The target is a transcription factor zinc-finger domain-containing protein from Shinella.

Target sequence: MTEIPESHAAIFEALLVGLMQKADMAAAGEDRRTIECPRCGGNLHLGLVGARKHLRMACDGGCGMEAME

Starting antibody Fv, with heavy (HC) and light (LC) chains each numbered sequentially: VH: QVQLVQSGAEVKKPGASVKVSCKVSGYTFGSYNIHWVRQAPGKGLEWMGGFYPLIGAAIYAQKFQGRVTMTEDTSTDTAYMELSSLRSEDTAVYYCATLVFRLSPENRRRITGYMDVWGQGTTVTVSS VL: QSALTQPASVSGSPGQSITISCTGTSSDVRRYNYISWYQQHPGKAPKLMIYDVSNRPSGVSNRFSGSKSGNTASLTISGLQAEDEADYYCSSRLGFFEYVFGTGTKVTVL

A model of the two together, with the target as the first chain:
Amino acid sequence: MTEIPESHAAIFEALLVGLMQKADMAAAGEDRRTIECPRCGGNLHLGLVGARKHLRMACDGGCGMEAME
Amino acid sequence: QVQLVQSGAEVKKPGASVKVSCKVSGYTFGSYNIHWVRQAPGKGLEWMGGFYPLIGAAIYAQKFQGRVTMTEDTSTDTAYMELSSLRSEDTAVYYCATLVFRLSPENRRRITGYMDVWGQGTTVTVSS
Amino acid sequence: QSALTQPASVSGSPGQSITISCTGTSSDVRRYNYISWYQQHPGKAPKLMIYDVSNRPSGVSNRFSGSKSGNTASLTISGLQAEDEADYYCSSRLGFFEYVFGTGTKVTVL
């Protein structure tokens, strides 16, 4: 039986957002993008950083949504 | 094209459990988010939960927490939904469906989810 | 509670247009940007007709259109035909991984 606590759901939400957005940014040739945060509706800032183009994301809306690759 | 084929009808007594299978087949080779939706006779659609391979876990509707288990066997491309402690109110058709995430076509800033391909449904009857 | 309320039934004559409403209770109207619509004929599985408020998947007639205003989404069927007689459900997500269906609308073609 698998039951996901709310804090773990937020982590997995960020991973899915990251996978989809990184793929789309790479296809579009974009190193930076701002999207609507799916958790709170604030600004979720995405960046491909470094020579390896690692994805970082952080929301400025106070919901705590963030991740880095 | 993706197809979902579900297991056959079940008749159960109150207090028993039922496990419905949903086999994914077709030309597409990939992980699927399989969600489960039920429909009591003459009633509307009711979302029960879904399994998300990315996280290796299911998310359940609060109403079913503690009674439902959703799993996936990647070796056979089959999803399962098990509902325990059955009551007569659990009599319904149980559907599986693929939940697809897609970037919104208009602005690519929104991730939308919808149920794309549906199984044929499995009738579960709970009677004393 | 994020219920989605639809009229129980809507009817129209062949060739007319009808509209089915889907009204949520949340003041955060952004959640209604994720509305999908499903058609269900008797004894059949639901079929996706509209996603993301207004987008038609491939193979769905352009007689079907969707829109929203505030907390209310609408499905419009123009040029009503006999095969459009079915049950229709809206759906939205409650969170990123959770979903809800509307109460359902039976469409009758007179």

All structures and binding outcomes here are computed predictions, and none has been measured.

We begin with LC R93Y, and relative to the starting design, predicted binding deteriorates. The arginine, in CDR-L3, only grazes target P38. With tyrosine there, the complex cannot be placed reliably, so there are no new contacts to explain the loss. The starting design remains the current lead.

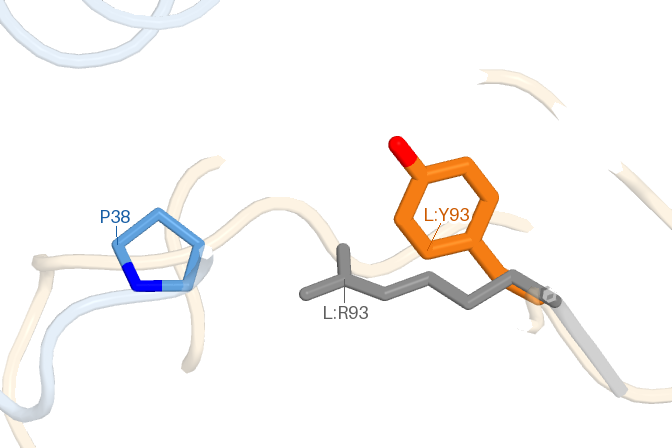
LC R93Y laid onto the earlier pose near target P38, with the old side chain gray, the new one orange and target residues blue. Each close-up shows one of several predicted models, with close polar atoms joined by dashes; the description keeps to bonds found in a majority of the models.

Consider HC I55L, which neither raises nor lowers predicted affinity relative to the current lead. Both isomers rest against target I4 and F12 from CDR-H2, as one might expect of similar hydrocarbon side chains. Some contacts elsewhere drop out, including the salt bridge from HC R110 to target E36, without evident cost. The swap is not kept.

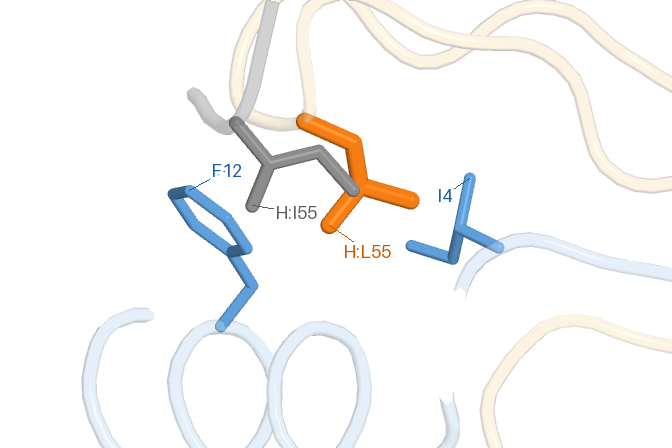
HC I55L with target I4 and F12.

Modelled binding for the HC R108Y variant seems weaker than for the current lead. This CDR-H3 arginine forms a salt bridge with target D24 and a backbone hydrogen bond to target Q21, though it also lies near the like charge of target R33. The variant has no dependable pose, but tyrosine cannot form that salt bridge, which is a plausible reason for the loss.

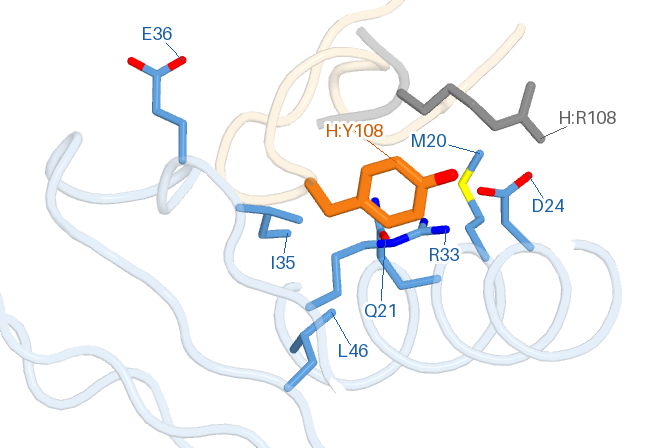
HC R108Y laid onto the earlier pose, with target residues including Q21, D24 and R33.

With HC I55V, predicted binding stays about where the current lead has it. Valine is a carbon shorter yet still reaches target I4 and F12, so this patch appears to accept several aliphatic shapes. Isoleucine stays.

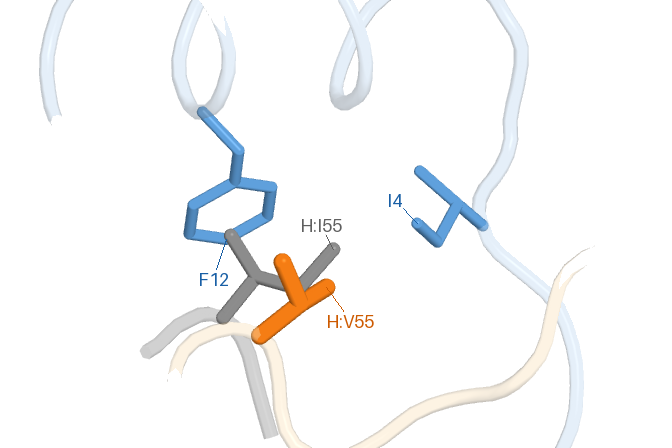
HC I55V with target I4 and F12.

Take HC R109K, whose expected affinity is much the same as the current lead's. The CDR-H3 arginine hydrogen-bonds to the backbone of target T34 and lies against target I35, both in a strand. Lysine keeps the packing and the positive charge but loses the hydrogen bond, which therefore looks dispensable here. Arginine is retained.

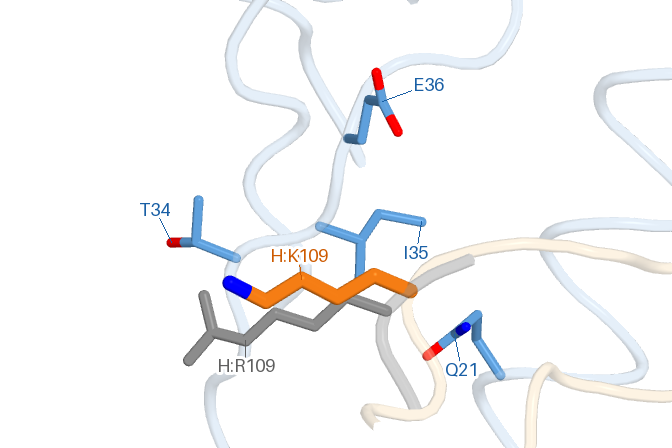
HC R109K with target Q21, T34, I35 and E36.

Computed binding strength for the LC E98D variant seems level with the current lead. Neither acid makes a lasting contact with the target from this CDR-L3 position, so shortening the side chain probably has little to act on. The swap is set aside.

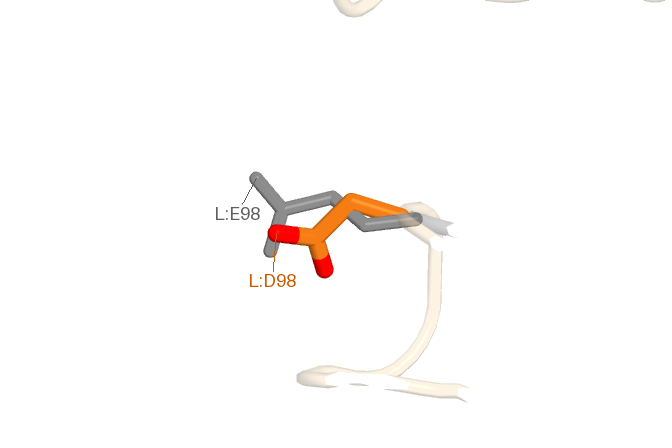
LC E98D, with no target residue close enough to draw.

Next is HC L54V, and predicted binding is essentially unchanged from the current lead. The CDR-H2 leucine sits against L15, L16 and L19 on the target helix, whereas valine only brushes target L15. The contacts do not explain why giving up that packing costs so little. Leucine stays.

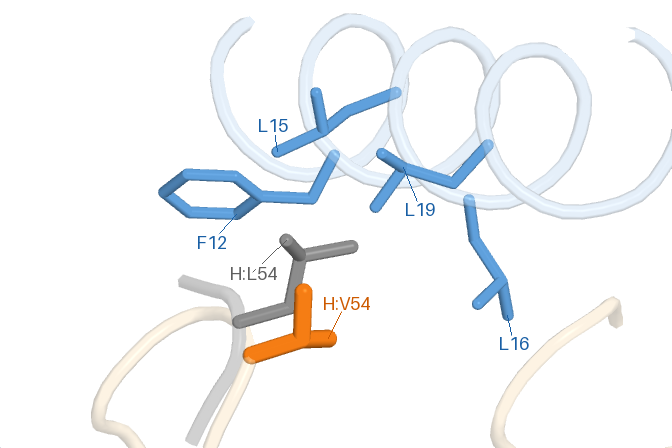
HC L54V with target F12, L15, L16 and L19.

Consider LC F97L, which raises predicted affinity above the current lead. The CDR-L3 phenylalanine lies against target F12 and E13, and leucine keeps only the former contact. Elsewhere, HC R109 gains a salt bridge with target E30, and HC R108 is no longer close to target R33. A smaller, more flexible hydrophobe may let the Fv settle better against the helix. This variant becomes the current lead.

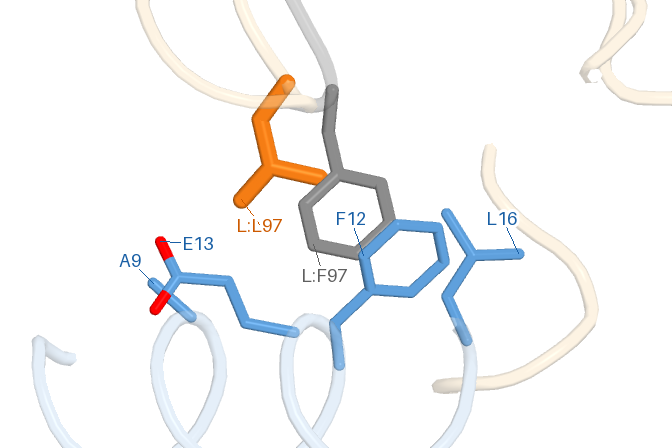
LC F97L with target A9, F12, E13 and L16.

Modelled binding for the HC F101I variant looks level with the new lead. There, the CDR-H3 ring covers target F12, L16 and M20, while isoleucine reaches only the last two. The pose shifts, bringing HC L103 against target V17 and Q21 and giving HC I111 a backbone hydrogen bond to target E13, but breaking the bridge from HC R109 to target E30. Gains and losses may cancel, and phenylalanine stays.

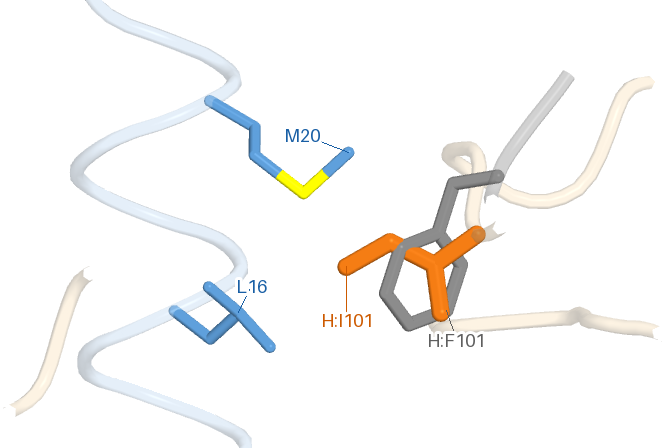
HC F101I with target L16 and M20, the old binder laid onto the new pose.

With HC R102Q, predicted binding improves on the current lead. Either residue only skims target M20 from CDR-H3, and the contact changes fall further along the loop. HC R109 leaves target E30 and R33 and regains its hydrogen bond to the backbone of target T34, while HC R108 again approaches target R33. Removing a charge from this arginine-rich loop may help it settle, though the contacts give no clear cause. The swap is carried forward alongside LC F97L.

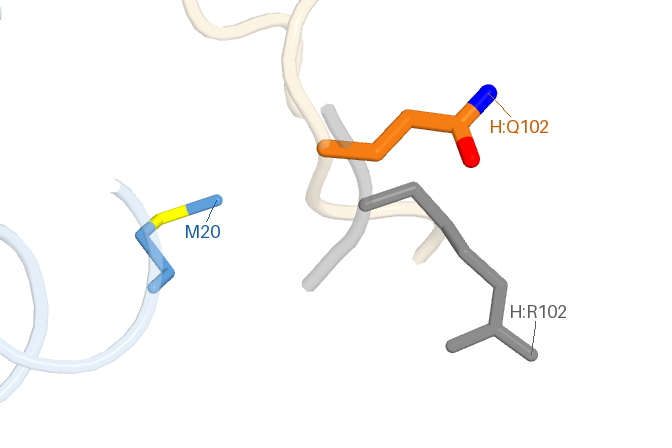
HC R102Q with target M20.

Now take LC R93Y on this background, where expected affinity rises far above the current lead. Arginine hardly reaches target P38, but tyrosine packs against that proline and hydrogen-bonds to target E13. A ring tipped with a hydroxyl suits this spot between loop and helix. LC F96 shifts its packing from target E13, V17 and P38 to target A9 and A10, and HC F101 picks up target V17.

The same swap is unfavorable in the starting design, so its benefit appears to depend on LC F97L, HC R102Q or both. The variant carrying all three becomes the current lead.

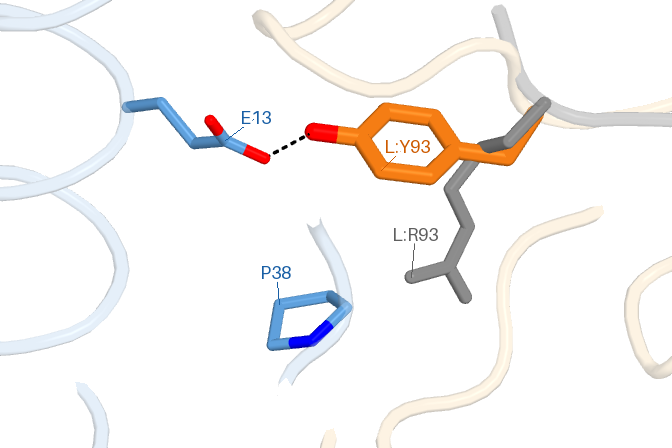
LC R93Y with target E13 and P38.

Computed binding for the HC R109Q variant seems far weaker than for the current lead. Arginine hydrogen-bonds to the backbone of target T34, and its own backbone pairs with that of target E36. Glutamine merely rests on target I35, the pose shifts, and HC L54 and HC I111 both lose target M20. Since lysine is tolerated in the starting design, positive charge or reach may be what holds this loop against the strand.

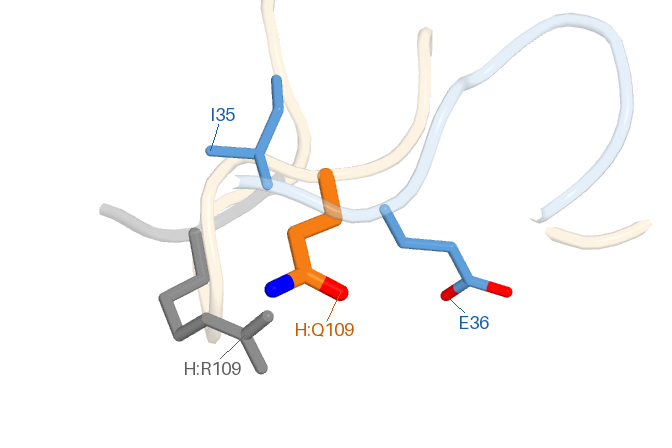
HC R109Q with target I35 and E36, the old binder laid onto the new pose.

For the reversion LC L97F, predicted binding deteriorates sharply from the current lead. Both residues contact target F12, E13 and L16, but across the interface HC L54 loses target L19 and M20, and HC I55 loses target L15. New packing by HC L103 on target Q21 and D24 evidently does not compensate. The bulkier ring probably changes how the helix sits against CDR-H2.

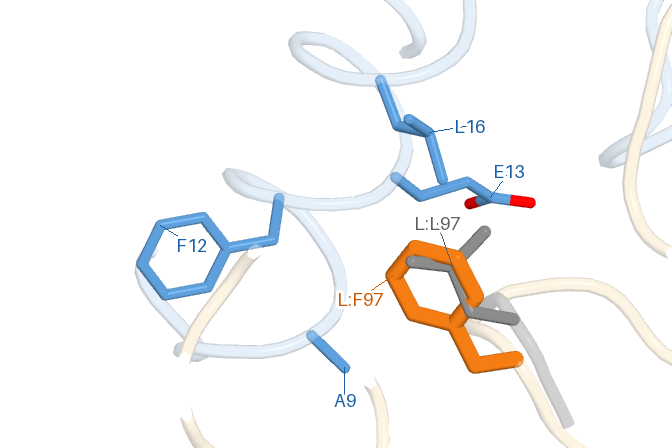
LC L97F with target A9, F12, E13 and L16.

Consider LC L97H, which lowers expected affinity far below the current lead. Histidine gives up leucine's contacts with target F12, E13 and L16 and only grazes target E6. The pose shifts, with HC A58 and HC Y60 engaging the target's N-terminus while HC Y52 and HC L54 lose helix contacts. A polar ring seems a poor match for this largely hydrophobic patch, and leucine stays.

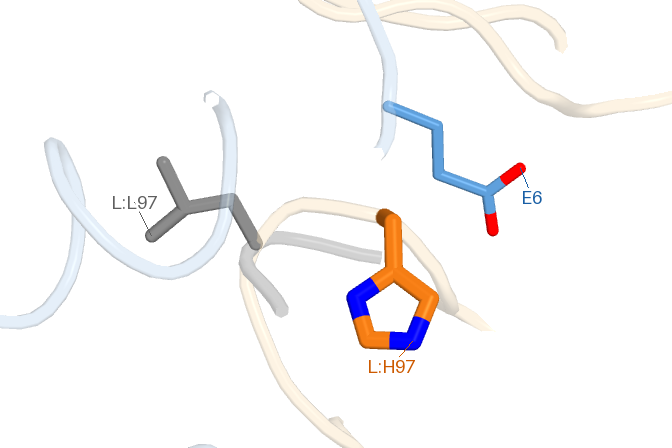
LC L97H with target E6, the old binder laid onto the new pose.

Modelled binding strength for the HC Y52R variant seems much lower than for the current lead. The CDR-H2 tyrosine lies against target L16, and the arginine variant yields no trustworthy pose. A charge beside the helix's hydrophobic face is likely to be costly, though there are no new contacts to confirm it.

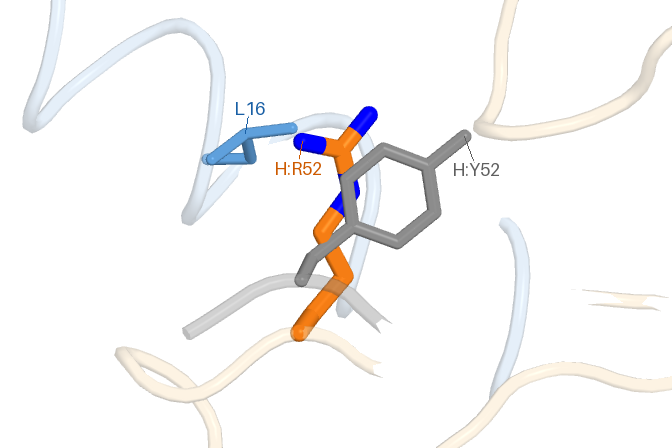
HC Y52R laid onto the earlier pose, with target L16.

With LC Y93L, predicted binding falls steeply from the current lead. Tyrosine's hydrogen bond to target E13 and its packing on target P38 both go, and leucine makes no stable contact of its own. LC F96 returns to that proline, while HC I111 loses it. Hydrophobicity alone appears insufficient, although this swap cannot separate the value of the ring from that of the hydroxyl.

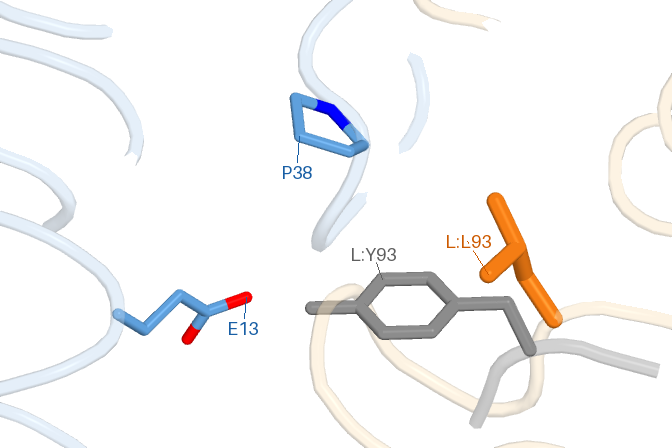
LC Y93L with target E13 and P38.

Take LC D28E, which leaves predicted affinity about level with the current lead. The CDR-L1 aspartate just brushes target C40, and glutamate has no persistent contact. LC R30 loses its hydrogen bond and packing with target G41, while LC Y34 gains target P38, perhaps an even trade. The swap is not kept.

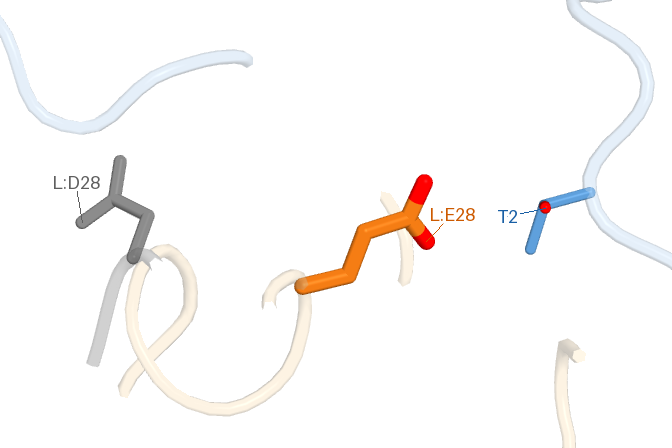
LC D28E with target T2, the old binder laid onto the new pose.

The best design overall combines HC R102Q with LC R93Y/F97L. It has a confidently modelled interface and is predicted to bind far better than the starting design.

Final sequence: VH: QVQLVQSGAEVKKPGASVKVSCKVSGYTFGSYNIHWVRQAPGKGLEWMGGFYPLIGAAIYAQKFQGRVTMTEDTSTDTAYMELSSLRSEDTAVYYCATLVFQLSPENRRRITGYMDVWGQGTTVTVSS VL: QSALTQPASVSGSPGQSITISCTGTSSDVRRYNYISWYQQHPGKAPKLMIYDVSNRPSGVSNRFSGSKSGNTASLTISGLQAEDEADYYCSSYLGFLEYVFGTGTKVTVL

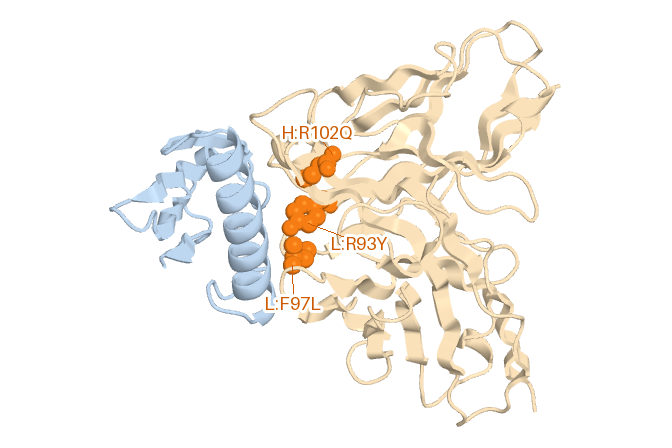
The final complex, with the target pale blue, the binder pale orange and the side chains that differ from the start as orange spheres.

The predictions favor a binder that covers the target's helical face, from F12 to M20, with hydrophobic side chains. HC Y52, HC L54, HC I55, HC F101, HC I111 and LC L97 supply them. The aliphatic swaps tried at HC 54, 55 and 101 make little difference in earlier leads, whereas LC 97 prefers leucine to phenylalanine or histidine. With that leucine and a neutral glutamine at HC 102 in place, LC 93 does best as a tyrosine spanning target E13 and P38.

Beside that face, the favored contacts are polar. HC R108 pairs with target D24, and a long basic residue at HC 109 lies along the target strand. HC R110, LC N33 and LC Y34 all engage target E36, although no swap tests them. The predictions argue against arginine at HC 52, neutral replacements at HC 108 or 109, either tested ring at LC 97, and giving up the LC 93 tyrosine once the rest of the design accommodates it.